Client: My target is a thiosulfate sulfurtransferase from Clostridia. What sort of site does it offer my 79-residue minibinder?

The target sequence is: MVADVNDVRAAIGKEDAAIVDSRMPERFKGLVEPIDFKKGHIPSAVNFSWKENLKENGELKDIEEIKERFSPLKGKKDIIIYCGSGIDATFNFFTLDELGIKARVYIGSFSDWITYEDNEVIVEVC

The starting binder is: GLRRLKRFLREYGLKFEAEGIQVQVEIKNYTISIALMKPNKYSIMVIERNSKGRIKRVVAYLDFISVEELLKEIEKYIN

Structure prediction before any mutation:
Amino acid sequence: MVADVNDVRAAIGKEDAAIVDSRMPERFKGLVEPIDFKKGHIPSAVNFSWKENLKENGELKDIEEIKERFSPLKGKKDIIIYCGSGIDATFNFFTLDELGIKARVYIGSFSDWITYEDNEVIVEVC
Amino acid sequence: GLRRLKRFLREYGLKFEAEGIQVQVEIKNYTISIALMKPNKYSIMVIERNSKGRIKRVVAYLDFISVEELLKEIEKYIN
């Protein structure tokens, strides 16, 4: 249910694990960073924006559409979801729960990750 | 941090779960997710659920707000 920084470190590079970044793509890529003092994302992370589960009017998209979107996560033994420093990851957790996909939330997320001197971040281009 | 939020929730008799910097509140058919981002900076997401408990829509999302703004937002759902 909950993951800490050590759980995330252990998941990096493992083929049967997934690290899911719930933020908008521009923050994931390191193009925009309005909040944190480092930009980019956690190594091995894949971006599944929480907002893409919703229609423009805020309604949840059709469940079959969401299921297809998350299909790359099926079969993973360990799924850890994070965001910046907010609640985006919690929404992805709720959505995965409705699909029957077990996951854990790294509550401190990217904001916590970047406070550790030895933790790397991936950026696209400076 | 969360002391003022938790006191407010208790004073209104609201069920909540807390884990670290996150608080989940259940009011009627709404799930309200709250996170403490920085000193006196919070995020809140209000999720409406249908009668079967499934997610219907996100009705509010506010980021980087003060505790005063947070409590005002929660109050909208108490009555």

Consultant: The target's helices present a largely hydrophobic patch of Trp50, Ile87, Thr90, Phe91 and Phe94, along with the acidic Asp88 and Glu98. Its loops add Gly58 to Leu60, Ser85, Gly86 and Ile107, among others. The binder lays its strands across this surface. Every structure and change in binding we discuss is computed rather than measured. Each candidate is compared with the template, meaning the best design so far.

Client: Imagine the starting binder with Glu19Arg/Gln24Arg/Arg49Val/Lys56Arg. How would its affinity compare?

Consultant: Its predicted affinity is far lower. Binder Glu19 rests against target Val2 and Ile107, and arginine loses both. Val49 gives up a faint touch on target Phe94 and Glu98, and binder Thr31 also leaves that phenylalanine. Binder position 24 stays marginal, while 56 keeps its backbone hydrogen bond. The lost packing may explain the drop, but no single mutation can be blamed.

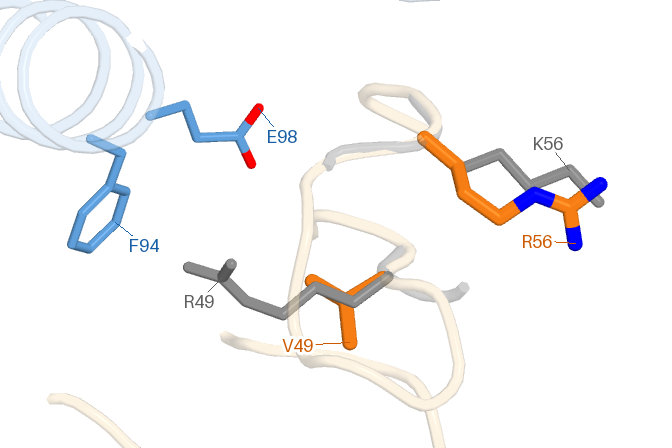
Lys56Arg and Arg49Val are shown with target Phe94 and Glu98, with old side chains gray, new ones orange and target residues blue. Throughout, dashed lines are the polar contacts of just the one model drawn; the discussion ignores those that don't recur across predictions.

Client: Is Met45Arg/Arg54Met/Ile55Tyr/Tyr61Ile a stronger binder than the template, or a weaker one?

Consultant: A much weaker one is predicted, and it cannot be placed reliably on the target. In the template, binder Met45 covers target Trp50, Ile87 and Phe91, while binder Ile55 nestles among target Leu60, Phe91 and Phe94. A charge and a bulky ring plausibly fit those spots poorly. Isoleucine also cannot make binder Tyr61's hydrogen bond to target Asp88.

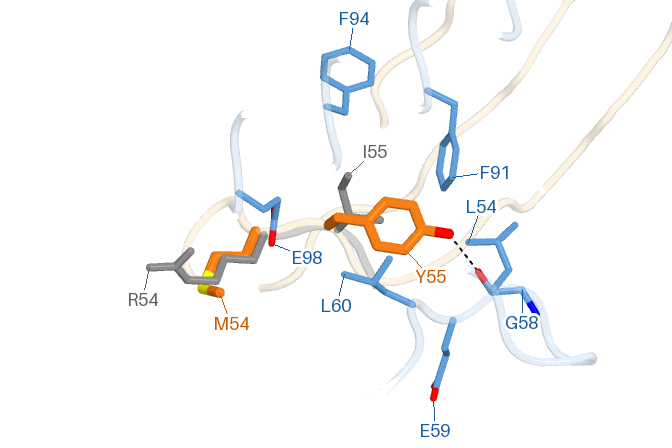
Ile55Tyr and Arg54Met are shown with target residues including Leu60, Phe91, Phe94 and Glu98.

Client: Tell me if Arg54Met alone compromises binding.

Consultant: No, predicted binding is intact. Either side chain at this binder loop position lies against target Glu98, which now also forms a salt bridge with binder Arg49. The charge at 54 seems dispensable, but with no gain, the template stays.

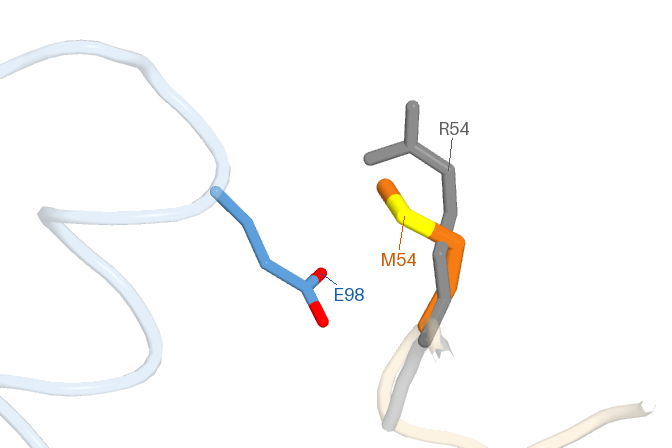
Arg54Met is shown beside target Glu98.

Client: Suppose the only difference is Val58Ala. What happens to affinity?

Consultant: It is predicted to fall sharply. Val58, on the binder's fifth strand, touches target Leu54 and Phe91. Alanine keeps the leucine contact and the backbone hydrogen bond to target Gly58, but no longer reaches the phenylalanine, probably leaving a hydrophobic gap. Farther away, binder Gln22 loses its hydrogen bond to target Thr90.

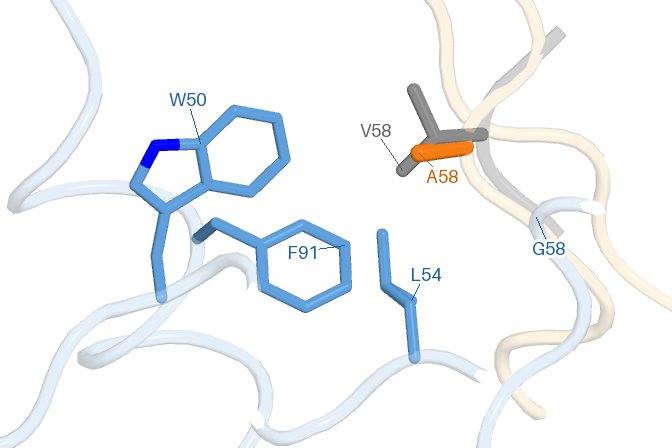
Val58Ala is shown with target Trp50, Leu54, Gly58 and Phe91.

Client: Which better describes Lys38Phe/Ser43Asp/Ile44Tyr/Val58Tyr, stronger or weaker?

Consultant: Far weaker in the prediction, with no dependable bound arrangement. Tyrosine may be too large for binder Val58's space beside target Phe91, and Asp43 would bring a charge near target Ile87. Binder Lys38 and Ile44 only graze the target in the template, though their mutations could matter too.

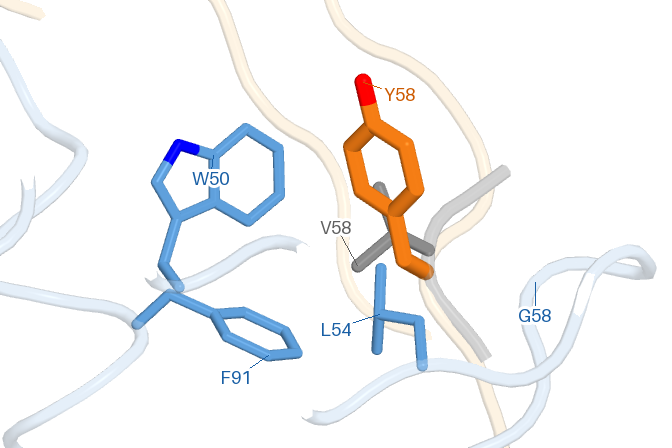
Val58Tyr is shown with target Trp50, Leu54, Gly58 and Phe91.

Client: Does Lys56Met compromise binding?

Consultant: No, binding is expected to stay about level. This binder residue hydrogen-bonds to target Leu60 backbone to backbone, which methionine does equally well. New contacts from binder Ile21 to target Ser85 and binder Gln24 to target Phe94 bring no clear benefit, so the mutation is not kept.

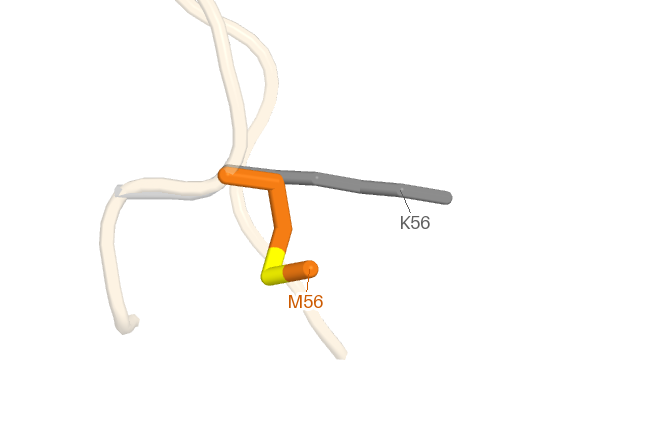
Lys56Met is shown with no target residue close enough to be drawn.

Client: Picture the template with Ser33Ala/Ser43Asp/Arg49Ile/Arg57Lys. How does its affinity compare?

Consultant: The computed affinity is lower. Binder Lys57 still touches target Glu59 but lacks arginine's salt bridge to it. Binder Ala33 keeps its contact with target Ile87, whereas Asp43 only skims that residue, and Ile49 makes no lasting contact. Packing on target Ile107 and Phe94 also thins. Several small losses may be adding up.

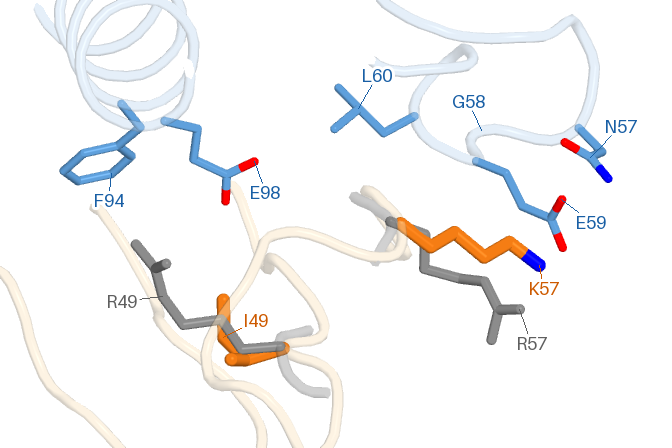
Arg57Lys and Arg49Ile are shown with target residues including Glu59, Phe94 and Glu98.

Client: Does Ala35Thr make a stronger binder or a weaker one?

Consultant: A far weaker one, as modelled. Ala35, on the binder's third strand, sits against target Gly86, where the absence of a side chain allows a close approach. Threonine only brushes target Ser85, Gly86 and Ile87, and binder Ser43 loses its packing on that isoleucine. The larger, branched side chain probably holds the surfaces apart.

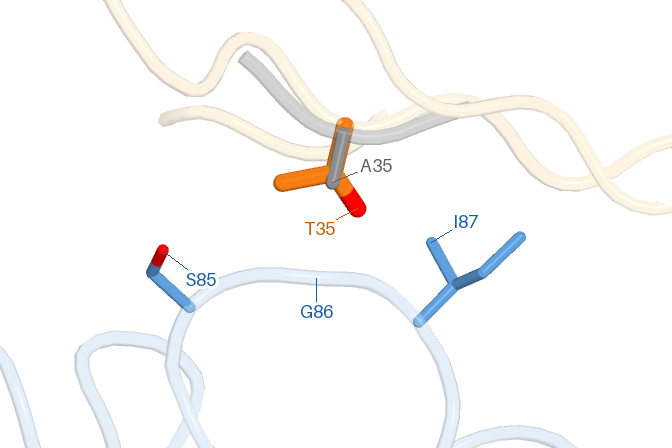
Ala35Thr is shown with target Ser85, Gly86 and Ile87.

Client: Tell me whether Gln24Ile/Lys38Leu/Ile55Lys/Val58Arg compromises binding.

Consultant: Yes, predicted binding suffers badly, and the binder's placement becomes uncertain. Binder Gln24 and Lys38 are peripheral, but Ile55 and Val58 both press on target Phe91. Putting two positive charges against that nonpolar surface is the likeliest cause, although neither mutation is isolated.

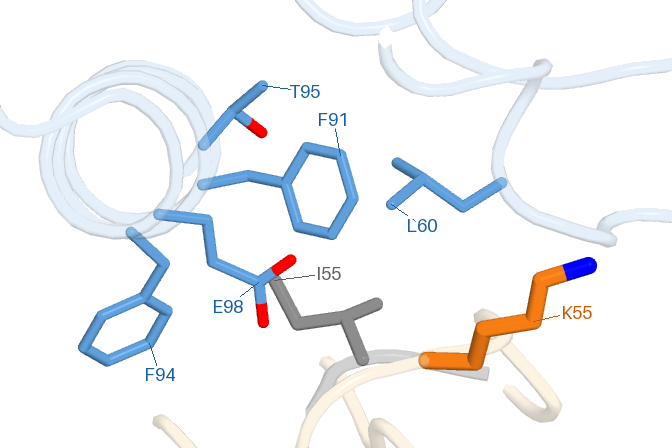
Ile55Lys, laid onto the template's pose, is shown with target Leu60, Phe91, Phe94, Thr95 and Glu98.

Client: Imagine a candidate differing only by Ile34Val. Where does its affinity stand?

Consultant: It is predicted to be comparable. Both side chains at this third-strand position scarcely reach target Ile87, so trimming a methyl group seems to matter little. Binder Gln24 gains a contact with target Phe94, but the starting design remains the template.

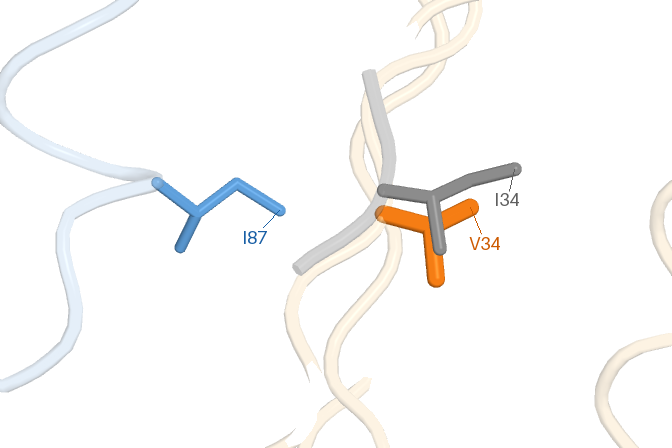
Ile34Val is shown beside target Ile87.

Client: Would you call Ser33Ile stronger or weaker than the template?

Consultant: Stronger, by the prediction. Serine, on the binder's third strand, contacts target Ile87, while isoleucine also reaches target Thr90 and Phe94. Binder Ile21 and Gln22 gain packing on target Ser85 and Thr90, respectively. The larger nonpolar side chain appears to fill space that serine leaves open over the hydrophobic patch. This candidate becomes the template.

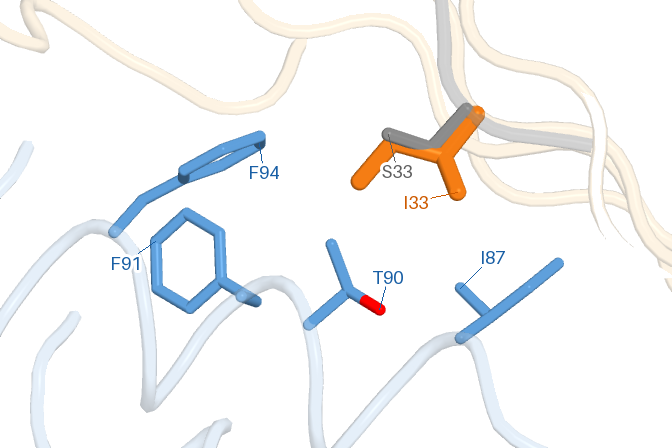
Ser33Ile is shown with target Ile87, Thr90, Phe91 and Phe94.

Client: On that template, does Ile33Glu compromise binding?

Consultant: Yes, modelled binding weakens. Glutamate still reaches target Ile87, Thr90 and Phe94, so the likely problem is the cost of pulling a carboxylate out of water onto a mostly nonpolar surface. Binder Gln22 and Met37 also lose packing on target Thr90 and Ser85, respectively. Isoleucine stays.

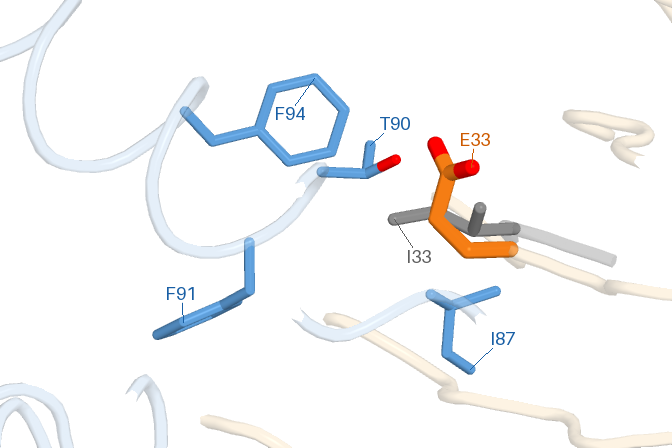
Ile33Glu is shown with target Ile87, Thr90, Phe91 and Phe94.

Client: With Ser43Asn as the only change, how would affinity compare?

Consultant: Expected affinity is roughly unchanged. In this template, Ser43 on the binder's fourth strand only grazes target Ile87, and asparagine does the same. Another small, neutral polar residue seems acceptable here, but it is not carried forward.

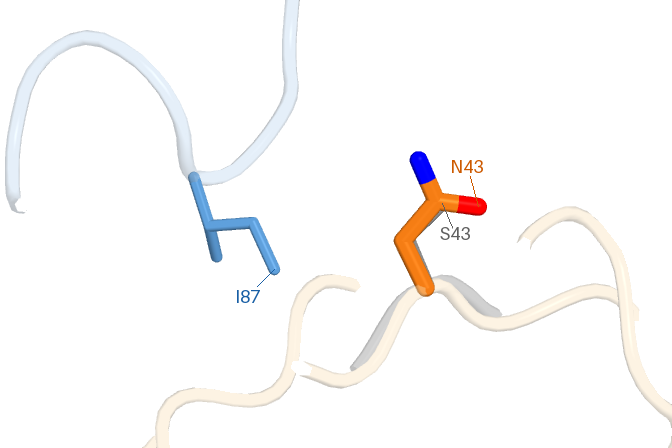
Ser43Asn is shown beside target Ile87.

Client: Is the Gly20Glu candidate stronger or weaker?

Consultant: Neither; it is predicted to bind equivalently. The glycine, in a binder loop, has no stable contact, whereas glutamate leans on target Ile107. That added contact brings no evident advantage, and the template keeps glycine.

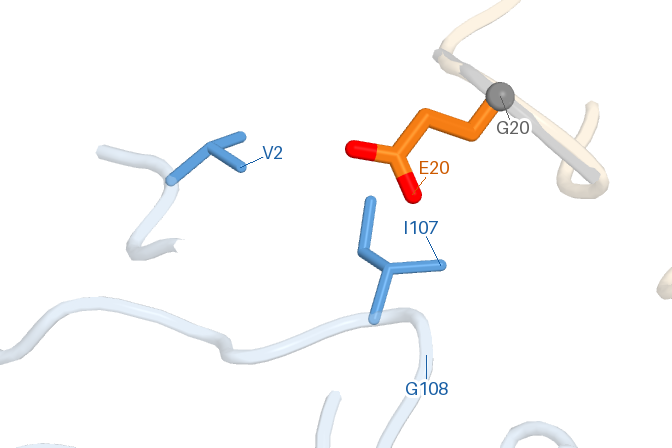
Gly20Glu is shown with target Val2, Ile107 and Gly108.

Client: Tell me if Arg54Lys/Tyr61Arg/Asp63Leu/Leu71Glu compromises binding.

Consultant: It doesn't; it is predicted to strengthen it. On the binder's fifth strand, Arg61 keeps tyrosine's contact with target Trp50, gives up target Ile87, and replaces the hydrogen bond to target Asp88 with a salt bridge. Binder Leu63 lightly touches target Ile87, where aspartate makes no steady contact. Binder Lys54 still rests on target Glu98, and position 71, in a binder helix, stays off the interface. The salt bridge is a plausible contributor, but the gain belongs to the set, and all four mutations enter the template.

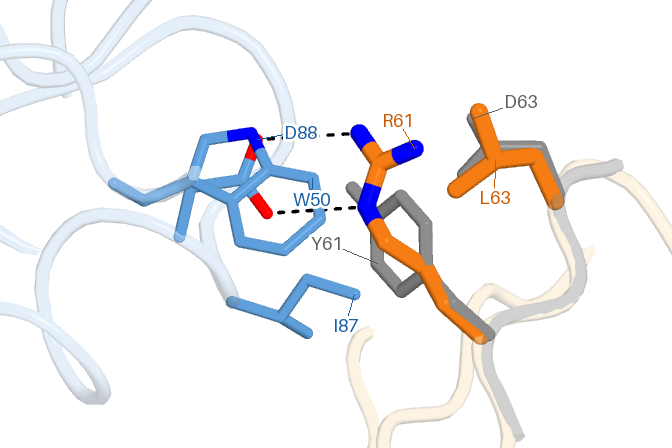
Tyr61Arg and Asp63Leu are shown with target Trp50, Ile87 and Asp88.

Client: Imagine adding Gln22Leu/Lys56Gly/Val58Thr/Phe64Tyr. How would affinity compare?

Consultant: It is computed to be far lower, with no trustworthy placement on the target. Binder Gln22 hydrogen-bonds to target Thr90 and the backbone of target Gly86, which leucine's side chain cannot do. Gly56 may loosen the binder's fifth strand, Thr58 would put a hydroxyl near target Phe91, and Tyr64 alters the ring facing target Ile35. Any of these could contribute.

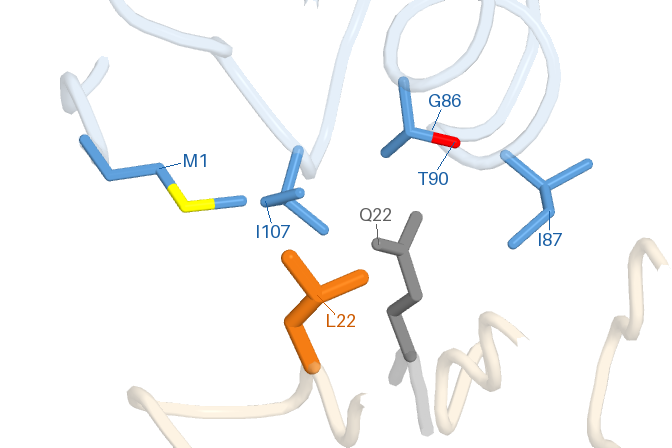
Gln22Leu is shown with target residues including Gly86, Thr90 and Ile107.

Client: Which describes Lys56Leu, stronger or weaker?

Consultant: Neither, as predicted binding is about the same. The backbone hydrogen bond to target Leu60 persists, as it does with methionine, again suggesting that this binder position works through its main chain. The template is unchanged.

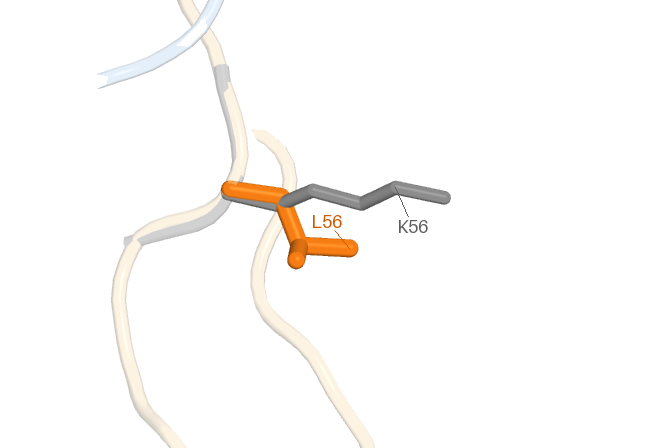
Lys56Leu is shown with no target residue near enough to be drawn.

Client: Which design is best overall?

Consultant: The one carrying Ser33Ile/Arg54Lys/Tyr61Arg/Asp63Leu/Leu71Glu. It is predicted to bind better than the start, and its interface is modelled with confidence.

Its sequence is: GLRRLKRFLREYGLKFEAEGIQVQVEIKNYTIIIALMKPNKYSIMVIERNSKGKIKRVVARLLFISVEELEKEIEKYIN

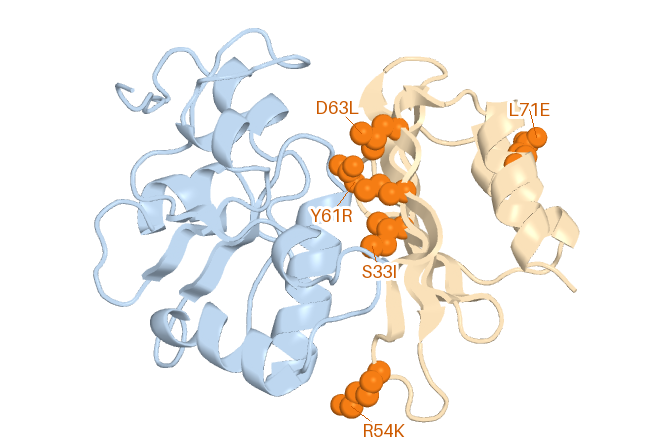
The whole final complex is shown with the target pale blue, the binder pale orange and side chains that differ from the start as orange spheres.

Client: So what does this target want from a binder?

Consultant: The predictions favor well-fitted hydrophobic side chains over target Trp50, Ile87, Phe91 and Phe94, supplied by binder Ile33, Met45, Ile47, Ile55 and Val58. Single mutations give the clearest guidance: isoleucine over serine or glutamate at 33, valine over alanine at 58, and alanine over threonine at 35, opposite target Gly86.

Around that core, the favored design pairs the backbone of binder positions 56 and 58 with target Leu60 and Gly58. It also has Gln22 hydrogen-bonding to target Gly86 and Thr90, and Arg61 meeting target Asp88, though the evidence for both comes from grouped mutations. Binder positions 20, 34, 43, 54 and 56 tolerate the single changes tried. The predictions argue against placing charge on the hydrophobic patch, shrinking binder Val58 or crowding binder Ala35.